The starting design is a nanobody (VHH) modelled against the helices and adjoining tail of a spore coat protein from Eubacteriales, possibly a single domain of it.

Target sequence: MNEMNILTDLLEYKIMLQKWYNHALLSVVNPEAKALFTRLRDDETRDILNIQQKLLRKSTPANIIHKIFPAKPKP

Starting nanobody: QVQLVESGGGLVQAGDSLRLSCAASGRTFDILAMGWFRQAPGKERERVASILVLLNSTDYADSVKGRFTISRDNAKRTLYLQMNTLKPEDTAVYYCAAVTFLRQRYWGQGTQVTVSS

Structure prediction before any mutation:
């Protein structure tokens, strides 16, 4: 519970940083700054993927699906 | 942040096949799962099929096992539902859904599938 919440909070933070770098890259003109922001954005992408993998390993695929989609009423 | 648009619904005869598509756009990189739901008149919405995107693990309602197949094209960011051996009981509005790792839920507008006998 607490570990999943911590990982989810961290994921949200890193997604926000990645979005910020992507937005900044639309207006950066200096080539060295552009290269730096691209590298920083790519580092955040790698961290995001790693956190997603950790979250997937916290439960079985069946348990994950049943938790995230609402209870199914009878047809 | 995520937009889902279904297509491919229509009127078909019992025994026919139909393929639904759901195009995802926006920030789709953190989608955890996608799925198809359906709602028949006077009934509650029910899960038909779902997929964990990164694992390609699928799950099906008992009523459609062996007849329906969920799949995803990562390059096109499109979810599919192949519906074979359709029955009048499959008549419903079909909805595409997505859930992110942050538990944000998104729904499409729905596409009507009508199966006549």
């Amino acid at each position: 519970m607490n570990e999943m919440n911590i990982l989810t909070d961290l994921l949200e933070y890193k997604i926000m940083l990645q979005k910020w770098y992507n937005h900044a890259l639309l207006s950066v003109v200096n080539p060295e700054a552009k290269a730096l922001f691209t590298r920083l954005r790519d580092d955040e992408t790698r961290d995001i993927l790693n956190i997603q993998q950790k979250l997937l390993r916290k439960s079985t695929p069946a348990n994950i699906i049943h938790k995230i989609f609402p209870a199914k009423p009878k047809p | 942040q995520v937009q889902l648009v279904e297509s491919g619904g229509g009127l078909v005869q019992a025994g026919d096949s139909l393929r639904l598509s759901c195009a995802a756009s926006g920030r789709t990189f953190d989608i955890l799962a996608m799925g198809w739901f359906r709602q028949a008149p006077g009934k509650e919405r029910e899960r038909v099929a779902s997929i964990l995107v990164l694992l390609n693990s699928t799950d099906y309602a008992d009523s459609v096992k062996g007849r329906f197949t969920i799949s995803r094209d990562n390059a096109k960011r499109t979810l599919y539902l192949q519906m074979n051996t359709l029955k009048p009981e499959d008549t419903a509005v079909y909805y595409c859904a997505a859930v992110t790792f942050l538990r944000q839920r998104y729904w499409g507008q729905g596409t009507q599938v009508t199966v006549s006998s």

Residues are numbered sequentially along each chain, without an antibody scheme. The binder's CDR1 loop lies against target Ile15, Gln18 and Lys19, and CDR2 covers target Leu56, Pro61, Ile64 and Ile65. CDR3 reaches from target Leu11 to Ile68 and Phe69, where the binder's framework also joins in. All structures and binding outcomes here are computational estimates, and none has been measured.

Each step mutates the parent, the best design so far, and is compared with it.

## Step 1: L52K

What happens when Leu52 in CDR2 becomes lysine?

Result: Predicted affinity decreases sharply, and the parent stays. Leucine rests against target Pro61, Ile64 and Ile65, whereas the mutant cannot be placed reliably. A charge is probably costly on this nonpolar patch.

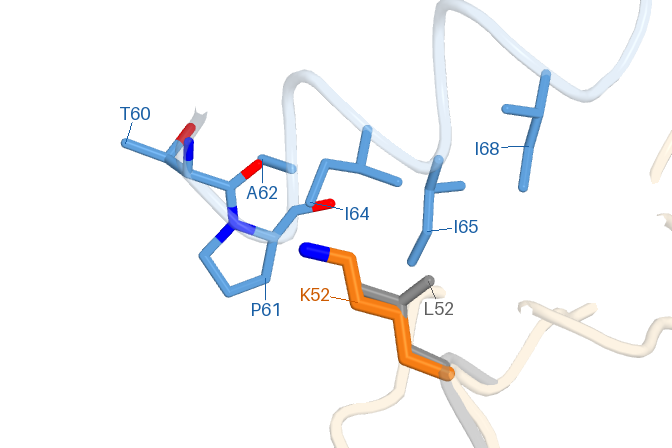
L52K is overlaid on the parent's pose, with the old side chain gray, the new one orange, and target residues including Pro61, Ile64 and Ile65 blue. In every panel, a dashed line is a polar contact in that particular model; some don't hold up in repeat predictions, and the text doesn't count them.

## Step 2: A97V

How does valine compare with Ala97 at the base of CDR3?

Result: Predicted affinity increases, and A97V is carried forward. Both residues touch target Phe69, and valine's extra methyl groups may fill the space beside the ring better. The gain comes although binder Asp30 leaves target Ile15 and binder Arg47 loses its hydrogen bond to target His66.

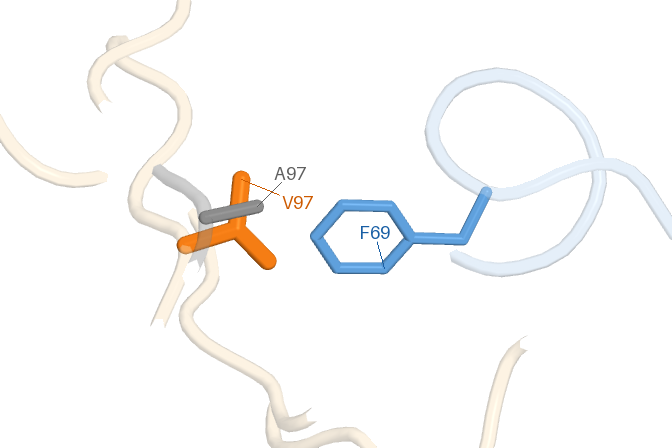
A97V is shown beside target Phe69.

## Step 3: R27Y

What follows from replacing Arg27 in CDR1 with tyrosine?

Result: Predicted affinity increases greatly, so R27Y joins the parent. Arginine hydrogen-bonds to target Gln18 but brings its positive charge close to target Lys19. Tyrosine keeps that bond and lies against target Ile15, Gln18 and Lys19, probably relieving repulsion while adding packing. Binder Asp30 also regains target Ile15.

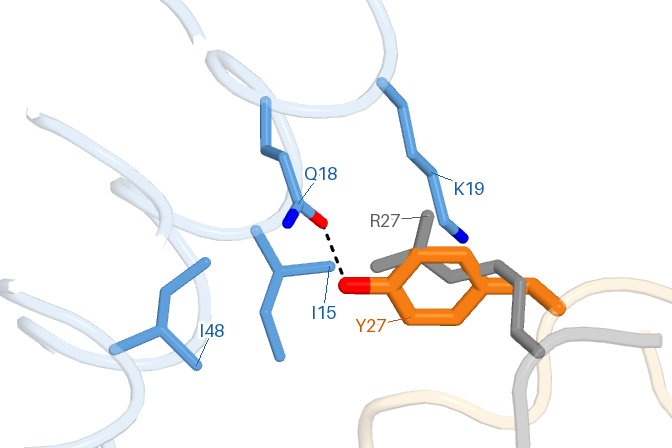
R27Y is shown with target Ile15, Gln18, Lys19 and Ile48.

## Step 4: G35A, V99Y, R105K

What do G35A in CDR1 and V99Y and R105K in CDR3 do together?

Result: Predicted affinity is about unchanged, and none is retained. Binder Ala35 and Lys105 now rest on target Phe69, while binder Tyr99 keeps valine's contacts with target Ile68 and Phe69. Elsewhere, binder Arg47 gains a backbone hydrogen bond with target Ala71, but binder Ser50 loses Phe69. Gains and losses may cancel.

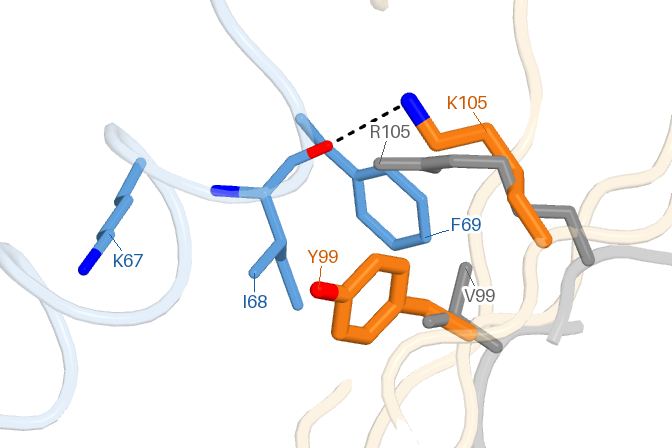
R105K and V99Y appear with target Lys67, Ile68 and Phe69.

## Step 5: L102Y

How does tyrosine fare in place of Leu102 in CDR3?

Result: There is a large decrease in predicted affinity, so leucine stays. Leucine touches target Leu11 and Glu12, and tyrosine adds Thr8, Ile15 and a hydrogen bond to the Glu12 backbone. However, binder Asp30 loses target Ile15 and Gln52, and binder Val99 loses target Ile68. The bulkier ring may unsettle the wider interface.

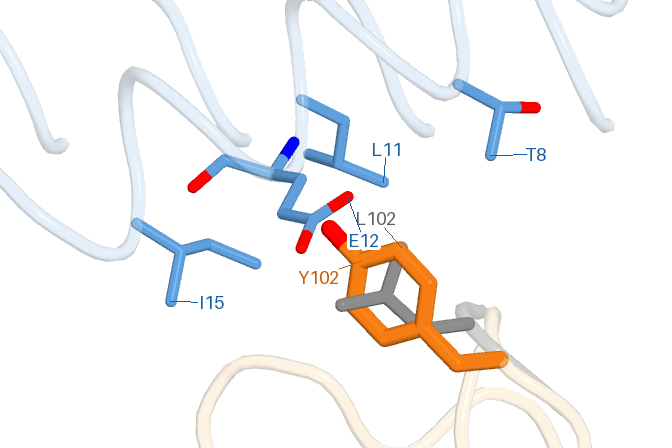
L102Y is shown with target Thr8, Leu11, Glu12 and Ile15.

## Step 6: R103Y

What if Arg103 in CDR3 becomes tyrosine?

Result: Predicted affinity holds roughly steady, and the parent remains. Tyrosine keeps the contact with target Ile68 and adds Lys67, perhaps offset by binder Leu102 slipping off target Leu11.

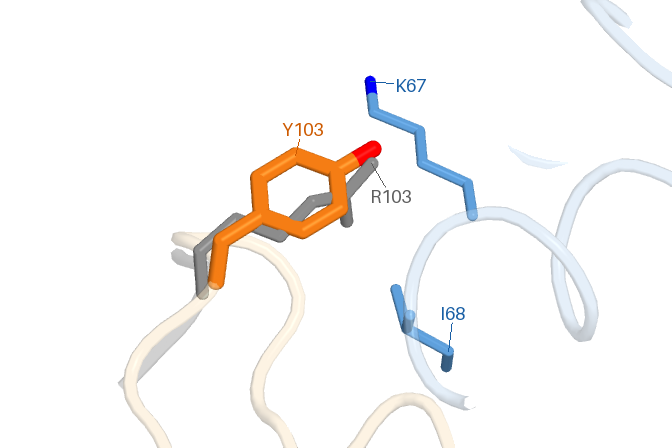
R103Y appears beside target Lys67 and Ile68.

## Step 7: L54Q

What is the effect of changing Leu54 in CDR2 to glutamine?

Result: Little changes in predicted affinity, and L54Q is set aside. Leucine touches target Gln52 and Leu56, while glutamine keeps Leu56 and hydrogen-bonds to Gln52 and Gln53. These bonds may only repay the cost of taking polar groups out of water.

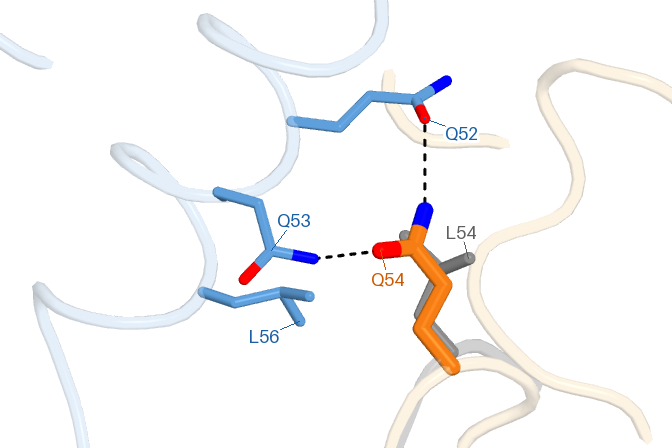
L54Q is shown with target Gln52, Gln53 and Leu56.

## Step 8: R105K

What does replacing Arg105 in CDR3 with lysine do alone?

Result: Predicted affinity stays level, so the parent keeps arginine. Either side chain donates a hydrogen bond to the backbone of target Ile68, which probably makes them interchangeable here.

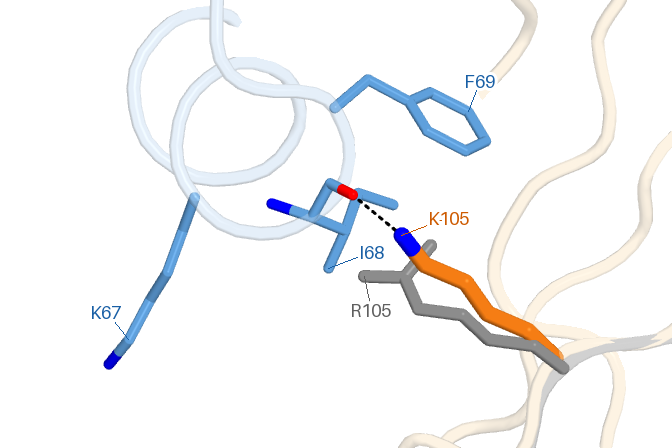
R105K is shown near target Lys67, Ile68 and Phe69.

## Step 9: F29I, D30E, L52G

How do F29I and D30E in CDR1 combine with L52G in CDR2?

Result: Predicted affinity decreases steeply, and all three are dropped. In the parent, binder Phe29 lies on target Thr45, Ile48 and Leu49, binder Asp30 hydrogen-bonds to target Gln52, and binder Leu52 covers the target's Pro61 patch. The mutant has no dependable binding arrangement. Lost nonpolar packing is a plausible cause, but no single mutation can be blamed.

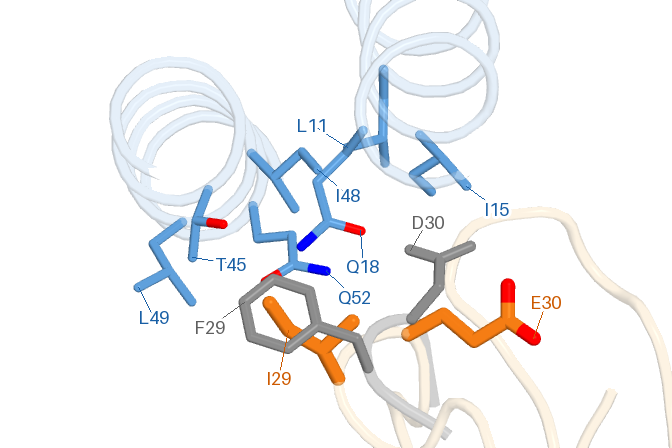
F29I and D30E appear among target residues including Ile15, Thr45, Ile48, Leu49 and Gln52.

## Step 10: Y27F

What happens when phenylalanine replaces Tyr27 in CDR1?

Result: A large decrease in predicted affinity leaves tyrosine in place. Without the hydroxyl, the hydrogen bond to target Gln18 disappears and the ring makes no lasting contact with the target. The bond seems to anchor the ring against target Ile15 and Lys19.

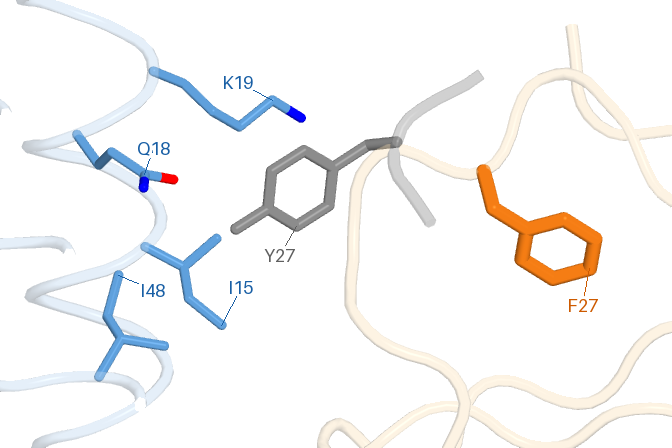
Y27F is shown with target Ile15, Gln18, Lys19 and Ile48.

## Step 11: L102P

How does the design respond to proline in place of Leu102 in CDR3?

Result: Predicted affinity decreases greatly, and the parent stands. Leucine meets target Leu11 and Glu12, but the mutant yields no trustworthy complex. Proline restricts the backbone and may distort the loop.

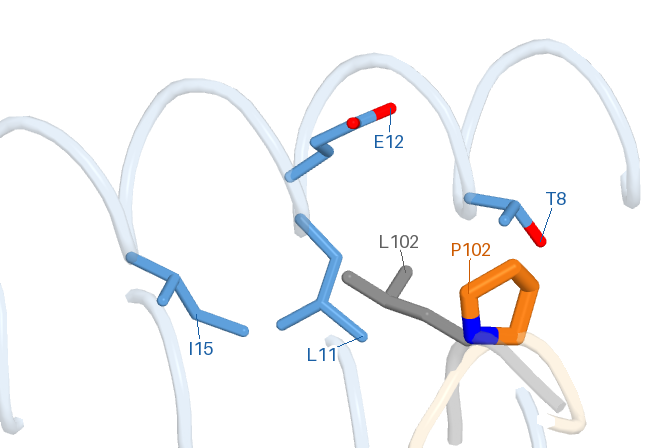
L102P is overlaid on the parent's pose near target Thr8, Leu11, Glu12 and Ile15.

## Step 12: S50N

What comes of changing Ser50 in CDR2 to asparagine?

Result: Predicted affinity decreases, so serine is kept. Asparagine touches target Ile65 as well as Phe69, but binder Arg47 loses its hydrogen bond to the Phe69 backbone and binder Leu52 loses target Ile64. The larger side chain may crowd its neighbours.

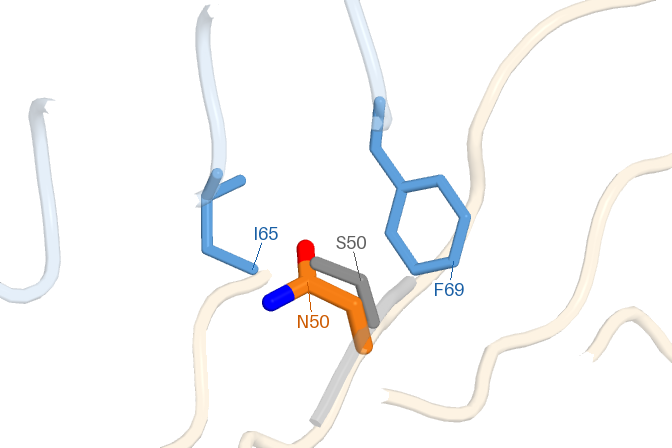
S50N appears with target Ile65 and Phe69.

## Step 13: R105V

How does valine compare with Arg105 in CDR3?

Result: The mutation decreases predicted affinity and is discarded. Valine's short side chain cannot donate arginine's hydrogen bond to the backbone of target Ile68 and finds no stable contact instead, which probably explains the loss.

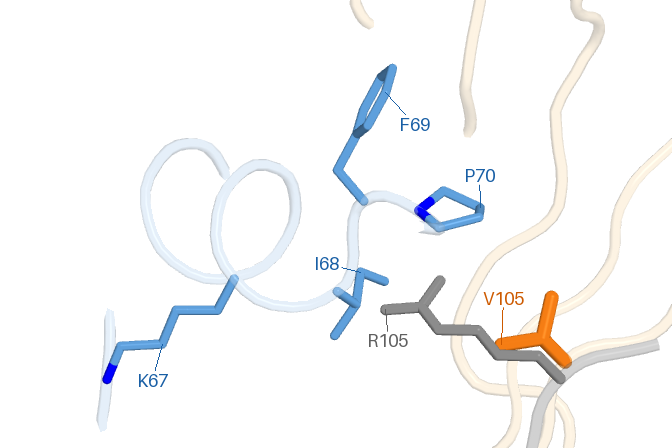
R105V is shown with target Lys67, Ile68, Phe69 and Pro70.

## Step 14: L52T

What if Leu52 in CDR2 becomes threonine?

Result: Predicted affinity decreases sharply, and the parent is unchanged. Threonine keeps target Ile65 but loses Pro61 and Ile64, so it appears too small and polar for this patch. Binder Tyr27 also loses its packing against target Gln18.

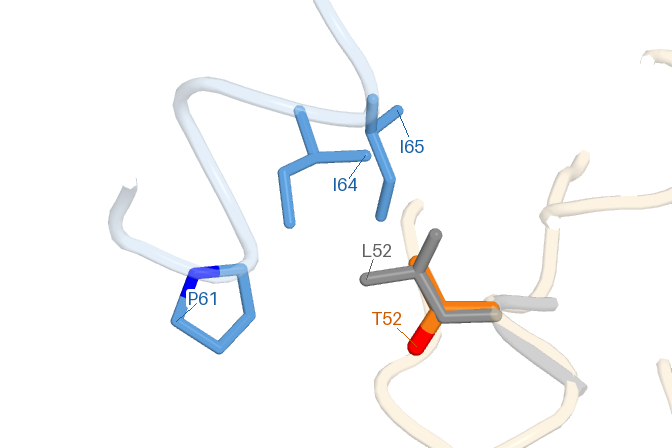
L52T is shown with target Pro61, Ile64 and Ile65.

## Step 15: F101H

How does histidine fare in place of Phe101 in CDR3?

Result: Predicted affinity decreases, so phenylalanine remains. Histidine still meets target Leu11, Gln52 and Leu56 but misses Leu55, and its smaller, more polar ring probably suits these leucines less well. Binder Arg47 gains target Ala71, while binder Tyr27 loses packing against target Gln18.

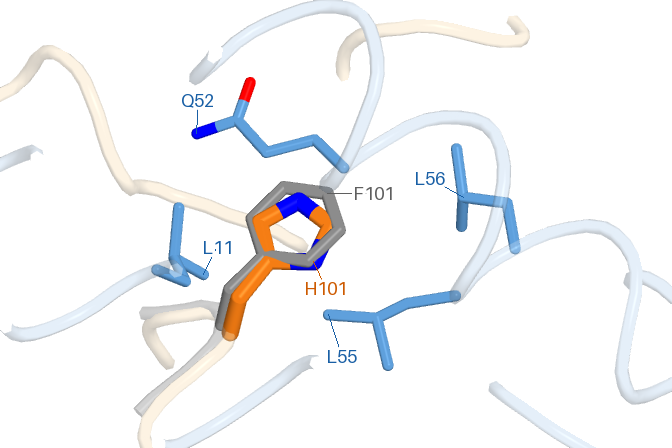
F101H appears with target Leu11, Gln52, Leu55 and Leu56.

## Step 16: L52I, V99Y, R105K

What happens when L52I in CDR2 accompanies V99Y and R105K in CDR3?

Result: Predicted affinity increases, and all three are carried forward. Each new residue keeps its predecessor's contacts, and binder Lys105 adds target Phe69. Binder Arg47 gains target Ile65 and a backbone hydrogen bond with Ala71, while binder Leu32 moves from target Ile64 and Ile68 to Leu56. Step 4 paired the same CDR3 mutations with G35A without benefit, hinting that isoleucine's shape helps, but L52I is never tested alone.

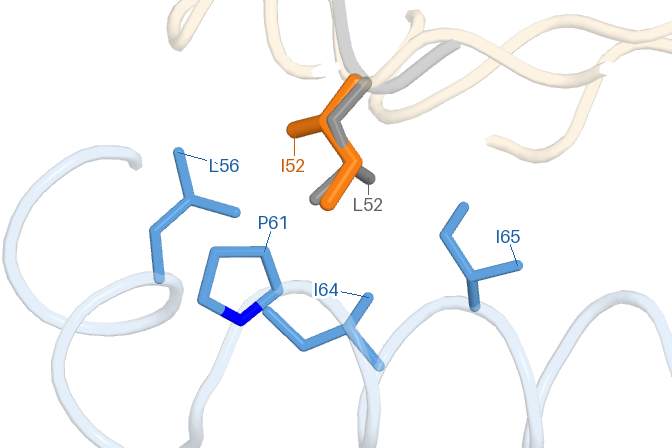
L52I is shown with target Leu56, Pro61, Ile64 and Ile65.

## The best design

The best design carries R27Y, L52I, A97V, V99Y and R105K. Its predicted affinity is far above that of the start, and its interface is modelled with confidence.

Final nanobody: QVQLVESGGGLVQAGDSLRLSCAASGYTFDILAMGWFRQAPGKERERVASIIVLLNSTDYADSVKGRFTISRDNAKRTLYLQMNTLKPEDTAVYYCVAYTFLRQKYWGQGTQVTVSS

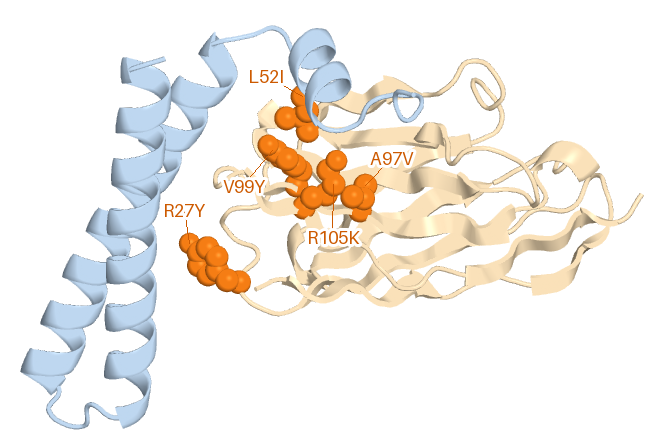
The final complex shows the target in pale blue and the binder in pale orange, with side chains that differ from the start as orange spheres.

## What this target wants

The predictions favor closely fitting nonpolar side chains: leucine or isoleucine at binder position 52 for target Pro61, Ile64 and Ile65, valine at 97 for target Phe69, phenylalanine at 101 for the target's leucine cluster, and leucine at 102 beside target Leu11. They also favor two hydrogen-bonding residues in the binder, tyrosine at 27 for target Gln18 and arginine or lysine at 105 for the backbone of target Ile68. Binder positions 54 and 103 tolerate the substitutions tried.

On the binder, the predictions argue against charged or small polar residues at 52, histidine at 101, tyrosine or proline at 102, asparagine at 50 and valine at 105. At 27, they disfavor both arginine near target Lys19 and a ring lacking the hydroxyl. Extra contacts alone do not ensure higher predicted affinity, especially when they displace others.